The binder covers a patch of β-strands and adjoining loops on the large ribosomal subunit protein uL24, a surface where acidic side chains and a lysine lie among nonpolar ones. The binder is a nanobody, and it meets this patch with its three variable loops, CDR1, CDR2 and CDR3. All structures and binding outcomes described here are computed, not measured.

Target sequence: MVRVISSQPRKQRKARYNAPHHMRGSLLHAALSKELQGKYKRRSIRVIKGDTVKVLRGDHAGTEGLVDYVITRDARIVVDGVSVKKADGTEVPRPVDPSNVMITDLNLEDKRREQKLSGE

Starting nanobody: EVQLVESGGGVVQPGRSLRLSCAASGFSLGLYRMHWVRQAPGKGLEWIGNIGISGSTDYNPSLKSLVTISRDDSTNTLYLQMNSLRAEDTAIYYCARRRGLRLGSGFGFASWGKGTLVTVSS

The two are predicted to dock like this:
Amino acid sequence: MVRVISSQPRKQRKARYNAPHHMRGSLLHAALSKELQGKYKRRSIRVIKGDTVKVLRGDHAGTEGLVDYVITRDARIVVDGVSVKKADGTEVPRPVDPSNVMITDLNLEDKRREQKLSGE
Amino acid sequence: EVQLVESGGGVVQPGRSLRLSCAASGFSLGLYRMHWVRQAPGKGLEWIGNIGISGSTDYNPSLKSLVTISRDDSTNTLYLQMNSLRAEDTAIYYCARRRGLRLGSGFGFASWGKGTLVTVSS
Repeated sequence: MVRVISSQPRKQRKARYNAPHHMRGSLLHAALSKELQGKYKRRSIRVIKGDTVKVLRGDHAGTEGLVDYVITRDARIVVDGVSVKKADGTEVPRPVDPSNVMITDLNLEDKRREQKLSGE
Repeated sequence: EVQLVESGGGVVQPGRSLRLSCAASGFSLGLYRMHWVRQAPGKGLEWIGNIGISGSTDYNPSLKSLVTISRDDSTNTLYLQMNSLRAEDTAIYYCARRRGLRLGSGFGFASWGKGTLVTVSS
């Protein structure tokens, strides 16, 4: 008896419900630093975990840190050391909009990303 | 001032378990991806794993079944649980916070402690 690989309907329904995904992808692009723009001949790229970014505006302007993870649903990124203090004194991460950061160092561990940067 | 102080090392028999601690001060460790690394006598640094801001963990594949990283934000303390210890696990163990300025290879650590020695002897 052969088992057929079943689909994941819950995941598929979620994806259909949350169109338009192409706009969410573009919302995760961040500007490259001038040095990186010159090196790679492009103005921006989709930010990923492990990129180094500098916050350009807001309460954390000037802060530089590693992207710890990306929140695709909300088009936000979580950056090491970028937080807000709650009323009870605790600090929690404050996700930032990629439009408010500049990539200063790229994570090139993924060869597909490195190839895209080199071929474009 | 950022400080990381490892503790919990010592002499332990093979096959036993040990939990190491890393007390952090000068920053909230739950706001940074934190790492454990070790250095056996005469060897280079070996990465053990990390824990991210969300609490997700990544491990060195060769050690994944033997280690667990956790943290307690209320005490600002990072933990490394090690199980089934062997003689080759003898090393100085460090916790570390990565600086974000290294390009794609290796680990650039900006802050780390003096380490805690673990000796596994039969």

Residues are numbered sequentially along each chain, not by an antibody scheme. Every mutation is in the binder, and each variant is built on and compared with the working design, the best sequence so far.

The first variant combines R33Y and R102H. In CDR1, R33 forms a salt bridge with target D68 and a backbone hydrogen bond to target D80, while lying near the like charge of target K49. In CDR3, R102 only grazes target D105. With both mutations, the binder is predicted to grip the target far worse. No reliable bound structure emerges. Loss of the salt bridge is a plausible cause, but the two effects cannot be separated here.

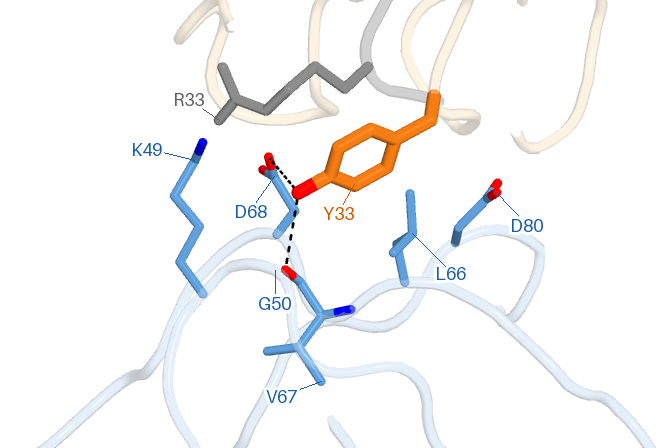
R33Y among target K49, L66, D68 and D80, with the old side chain gray, the new one orange and target residues blue. Each close-up shows one of several predicted models, with close polar atoms joined by dashes; the text counts only contacts that most of the models share.

The next variant carries L31M and G104R. Binder L31 shares a backbone hydrogen bond with target G81 and rests against target S83, E91, V92 and P93, whereas G104 in CDR3 has no lasting contact. Incorporating the pair is predicted to boost affinity, and both enter the working design. M31 keeps the leucine's partners, R104 finds no steady one, and binder S28 gains a hydrogen bond to target E91. Flexible methionine may fit this surface better than branched leucine, though neither mutation is tested alone.

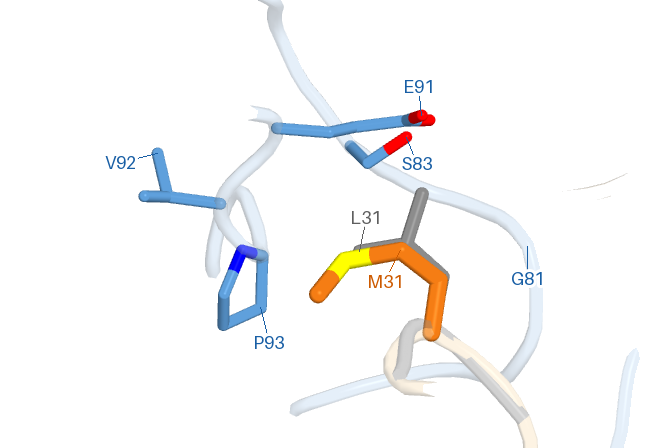
L31M beside target G81, S83, E91, V92 and P93.

Now consider I53D with R102Y. I53, in CDR2, makes a backbone hydrogen bond to target D68 and lies against target D68, V78 and P93. In the current working design, binder R102 forms a salt bridge with target D105. The prediction for this pair is that binding is sharply down. The nanobody can no longer be placed with confidence. Aspartate would bring negative charge next to target D68, and tyrosine cannot form a salt bridge, so either could be responsible.

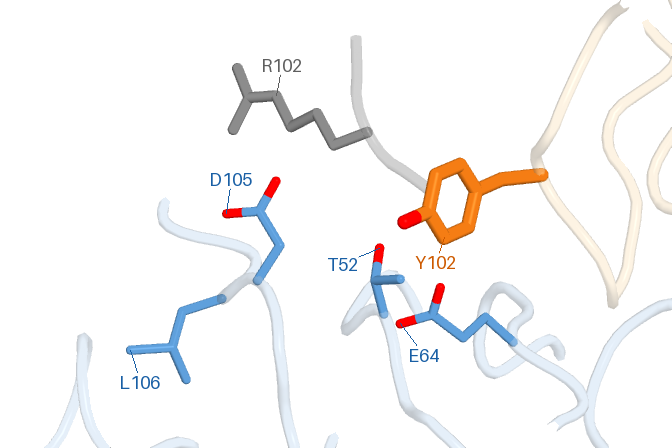
R102Y, laid onto the earlier design's pose, near target T52, E64, D105 and L106.

D58I and R102L each replace a residue in a salt bridge: D58 in CDR2 pairs with target K49, and R102 with target D105. Together they are expected to weaken binding greatly. The variant has no dependable binding geometry, probably because nonpolar side chains leave both target charges without their partners.

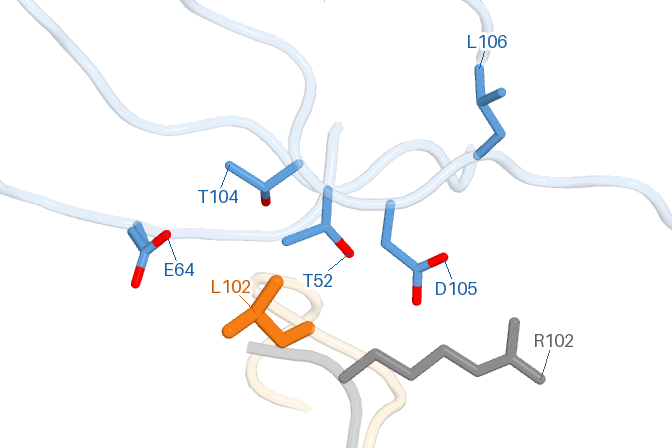
R102L, superimposed on the earlier design's pose, with target T52, E64, T104, D105 and L106.

R98D reverses the charge of a CDR3 residue that leans on target L66. Its predicted affinity is severely compromised. The new aspartate sits close to target D80, which suggests that, in this version of the binder, the two negative charges repel.

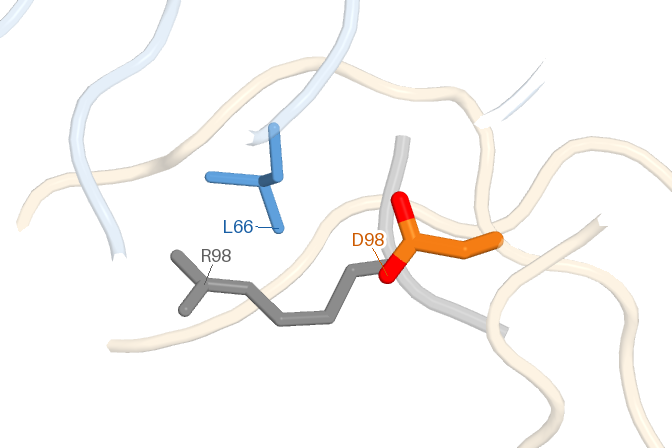
R98D next to target L66.

R33Y is next made alone. The arginine it replaces engages target D68 through packing, a salt bridge and a hydrogen bond to that residue's backbone. With R33Y, the modelled binder grips the target far worse. No convincing complex forms, so this mutation is damaging even without R102H. A neutral, rigid ring apparently cannot reproduce the hold of arginine's charged group.

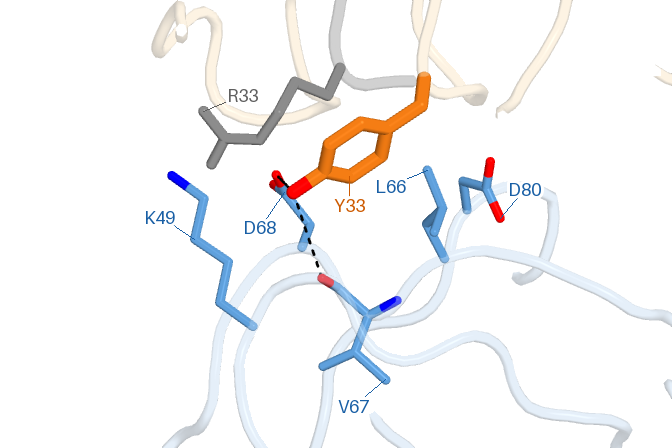
R33Y with target K49, L66, V67, D68 and D80.

Another variant combines G30S, M31L, S105G and A110D. Of the binder residues replaced, only M31 touches the target steadily, at G81, S83 and E91 through P93. Incorporating all four is predicted to reduce affinity. L31 retains those contacts, but the binder shifts and its S28 loses the hydrogen bond to target E91. The return to leucine may contribute, or the other mutations may reshape the loops without touching the target.

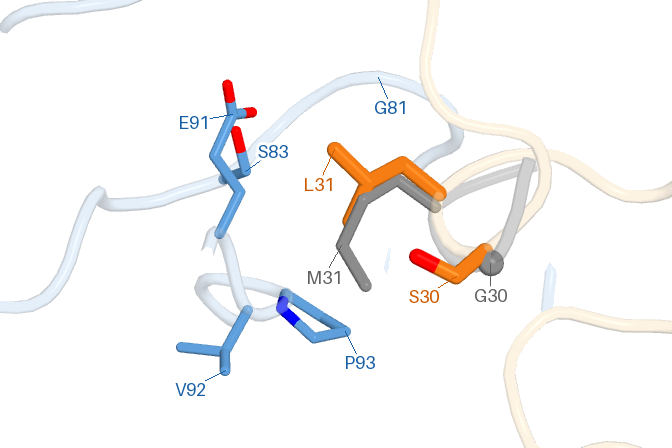
M31L and G30S near target G81, S83, E91, V92 and P93.

G52A adds a methyl group to a CDR2 glycine that just brushes target D68. The computed verdict is that binding is far down. Alanine touches D68 just as lightly, but the salt bridge between binder D58 and target K49 disappears. Glycine allows tight spacing and unusual backbone angles, and the loop may need one or the other to position its contacts.

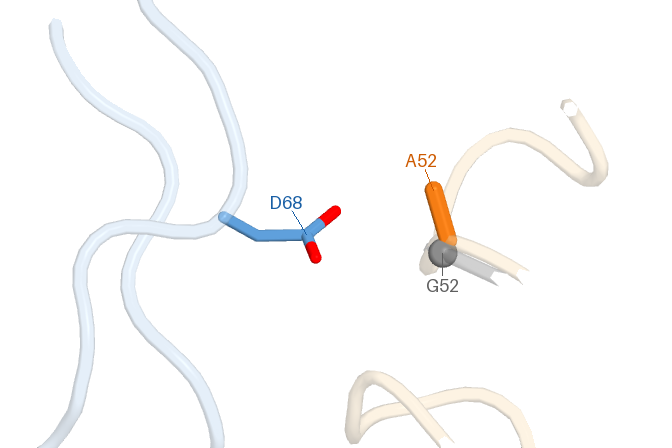
G52A beside target D68.

R33K and I53Y alter two residues that converge on target D68, the arginine with its salt bridge and the isoleucine with packing that extends to target V78 and P93. The pair is expected to weaken binding severely. No trustworthy bound arrangement remains. Lysine keeps the charge but has less scope for hydrogen bonding, and tyrosine may be too bulky for the isoleucine's place. Either could account for the loss.

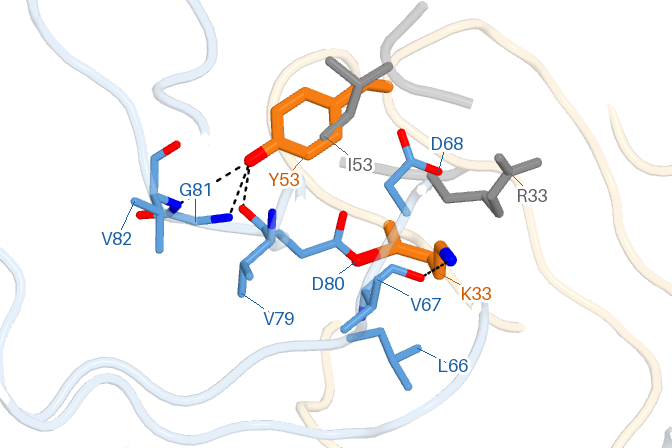
I53Y and R33K among target L66, D68, V79, D80 and G81.

Y32D replaces a CDR1 tyrosine that lies against target D80 and G81. Modelled affinity is badly compromised, and the binder's position becomes uncertain. The likely cost is twofold: a broad aromatic surface is lost, and a negative charge arrives beside an acidic target residue.

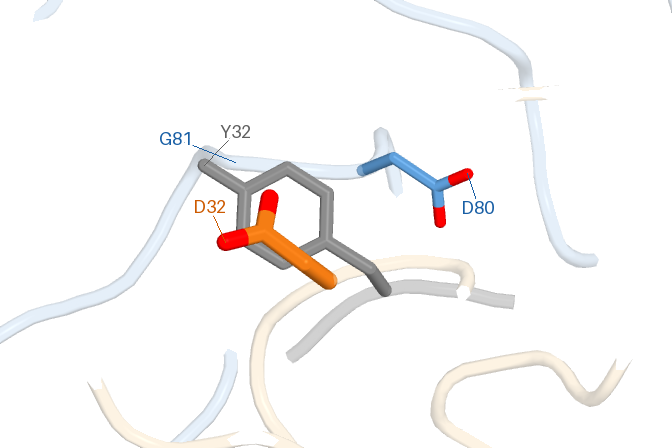
Y32D alongside target D80 and G81.

The next variant carries S28T, D58E, G100S and L101G. Binder S28 hydrogen-bonds to target E91, and D58 pairs with target K49. In CDR3, G100 skims target T52, E64, G65 and L66, and L101 skims T52. With these mutations, the binder is predicted to grip the target better, and all four join the working design. T28 keeps the hydrogen bond and adds packing against E91, while E58 preserves the salt bridge. S100 lightly touches target T52 and L66, and G101 target T52 and D105. Threonine's extra methyl group is one possible source of the gain, but glutamate's longer reach or altered CDR3 flexibility could also contribute.

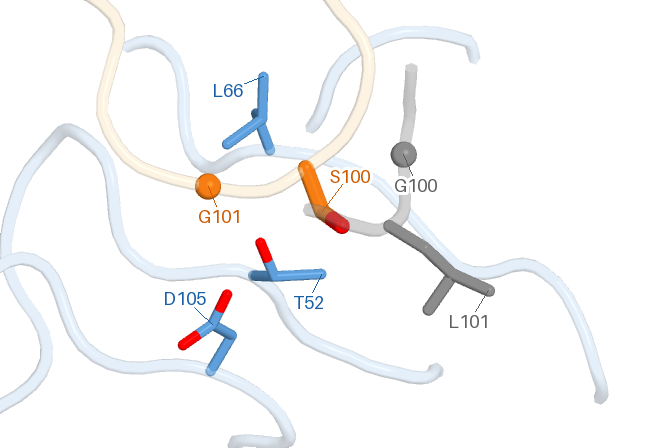
G100S and L101G near target T52, L66 and D105, with the old binder laid onto the new pose.

M31L is now paired with S54Q. The methionine covers target S83 and E91 through P93, and S54 in CDR2 rests on target Y69. Incorporating the two is expected to reduce affinity. Both new residues keep the old contacts, but binder T28 no longer packs against target E91. This echoes the earlier M31L variant and hints that methionine supports the contact made by position 28, although an effect of glutamine cannot be excluded.

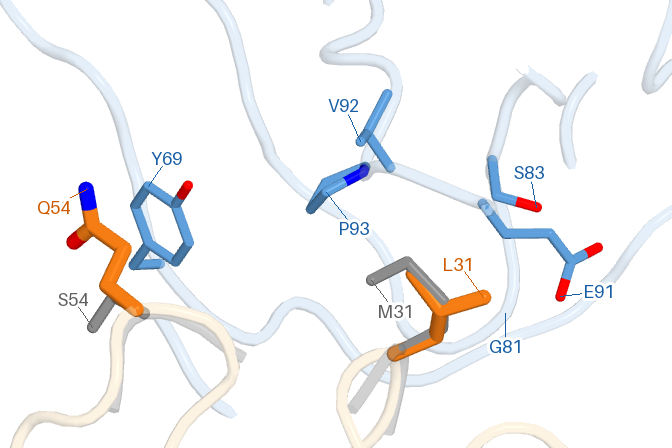
M31L and S54Q with target Y69, G81, S83, E91, V92 and P93.

S54A removes the hydroxyl from the serine that meets target Y69. The prediction here is that binding is essentially flat, and the working design keeps serine. Alanine still lies against Y69, so the hydroxyl seems to add little.

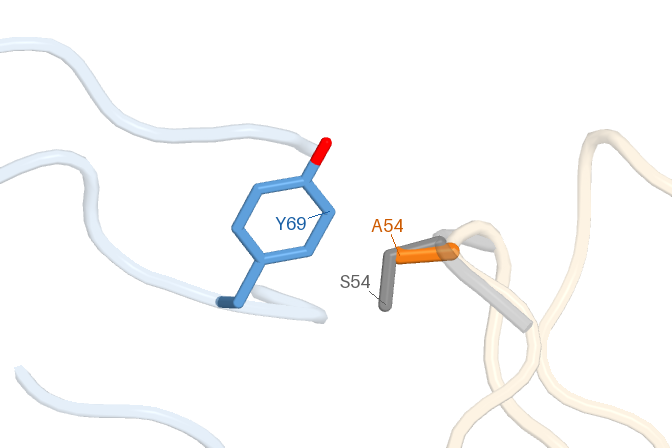
S54A beside target Y69.

R98K exchanges one long, positive side chain for another at the contact with target L66. It is expected to leave binding much as it is, and is not carried forward. Lysine also rests on L66, presumably because its hydrocarbon stem serves as well as arginine's.

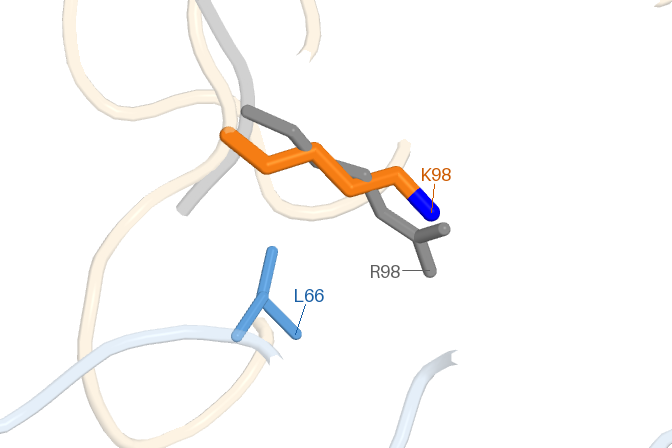
R98K next to target L66.

S100R puts a long, charged side chain where serine makes only glancing contact with target T52 and L66. Predicted affinity is about unaltered, so serine stays. R100 does form a salt bridge with target D105, but the cost of shedding water and immobilizing a flexible side chain may cancel the benefit.

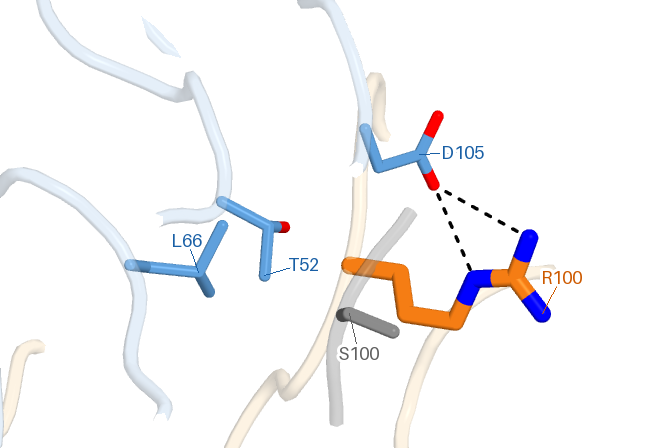
S100R near target T52, L66 and D105.

R33S and R99S shorten two arginines, the first paired with target D68 and the second only brushing target L66. With both, the binder is predicted to grip the target far worse. S33 keeps the backbone hydrogen bond to target D80 but loses its hold on D68, and S99 grazes target E64. Given the result for R33Y alone, position 33 is the likelier cause.

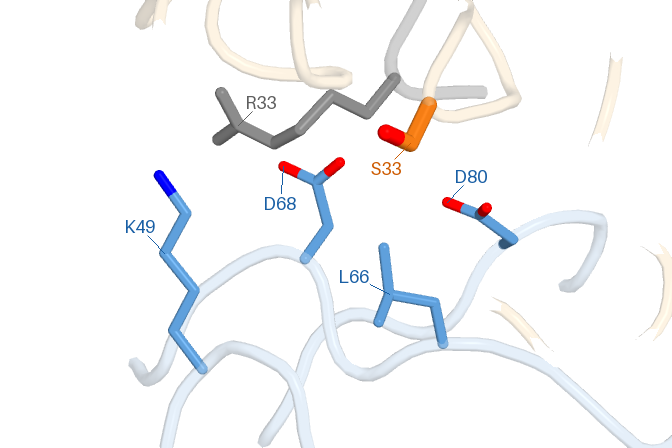
R33S among target K49, L66, D68 and D80.

R98D is now made in the working design that includes T28, E58, S100 and G101, where R98 still leans on target L66. Incorporating it is predicted to boost affinity, and it is carried forward. D98 lies against L66 without the close approach to target D80 seen before, and binder R102 regains a salt bridge with target D105 that the preceding working design lacks. The same mutation thus has opposite outcomes in two backgrounds. Perhaps the intervening changes at binder positions 100 and 101 let CDR3 settle differently around the aspartate.

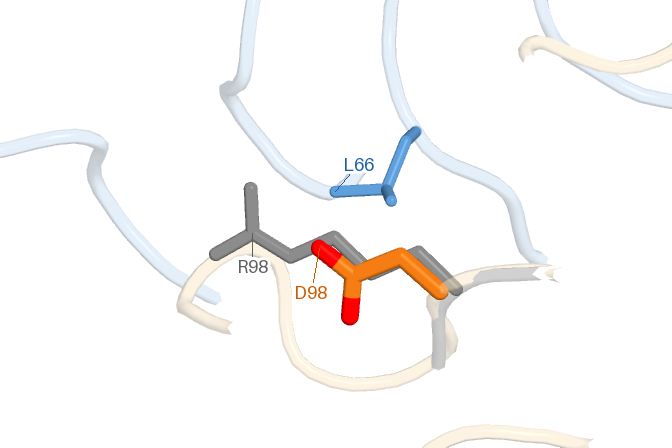
R98D beside target L66.

D98S and R102H replace the aspartate on target L66 and the arginine paired with target D105. The computed call is that binding is down. S98 makes only faint contact with target L66 and D80, and H102 with target G50 and E109. Elsewhere, binder R33 gains packing on target L66, while binder L103 meets target K49 and makes a backbone hydrogen bond to target E109. These additions apparently do not make up for the lost salt bridge and the looser contact at position 98.

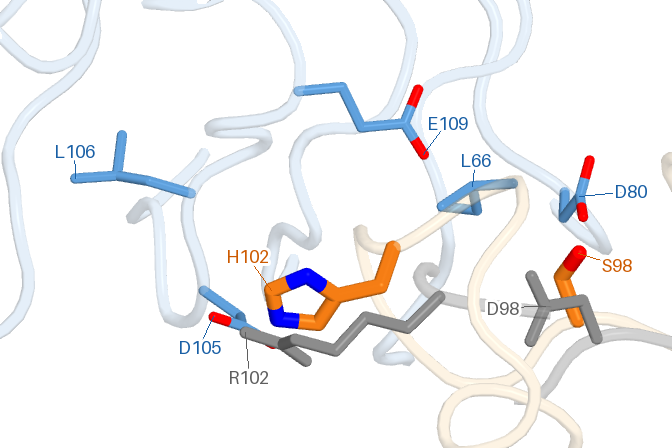
R102H and D98S with target L66, D80, D105, L106 and E109.

The best design overall carries S28T, L31M, D58E, R98D, G100S, L101G and G104R. It is predicted to bind far better than the starting nanobody, and its interface is modelled with confidence.

Final nanobody: EVQLVESGGGVVQPGRSLRLSCAASGFTLGMYRMHWVRQAPGKGLEWIGNIGISGSTEYNPSLKSLVTISRDDSTNTLYLQMNSLRAEDTAIYYCARDRSGRLRSGFGFASWGKGTLVTVSS

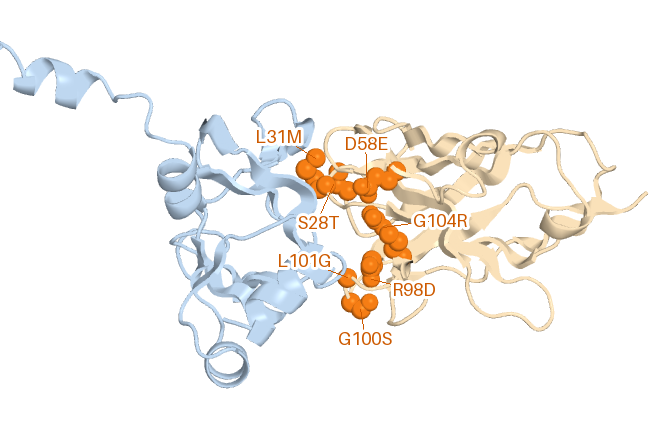
The final complex, with the target pale blue, the binder pale orange and side chains that differ from the start as orange spheres.

The predictions favor a binder anchored by CDR1 and CDR2. It has arginine at position 33 to hold target D68, tyrosine at 32 over target D80 and G81, and glycine at 52, each supported by a single mutation. Combined mutations point, less certainly, to methionine at 31 against target S83 and E91 through P93, threonine at 28 on target E91, and nonpolar isoleucine at 53 against target D68 and P93. They also favor an acidic residue at 58 for target K49 and arginine at 102 for target D105. Either serine or alanine serves at 54 against target Y69. Position 98 does best when it packs against target L66, with the preferred charge depending on the surrounding sequence.

The predictions argue against replacing binder R33, enlarging binder G52, giving up the salt bridges to target K49 and D105, or placing negative charge close to target D80 and probably D68. Against this surface, they reward keeping the central contacts intact more consistently than adding new ones at the edge.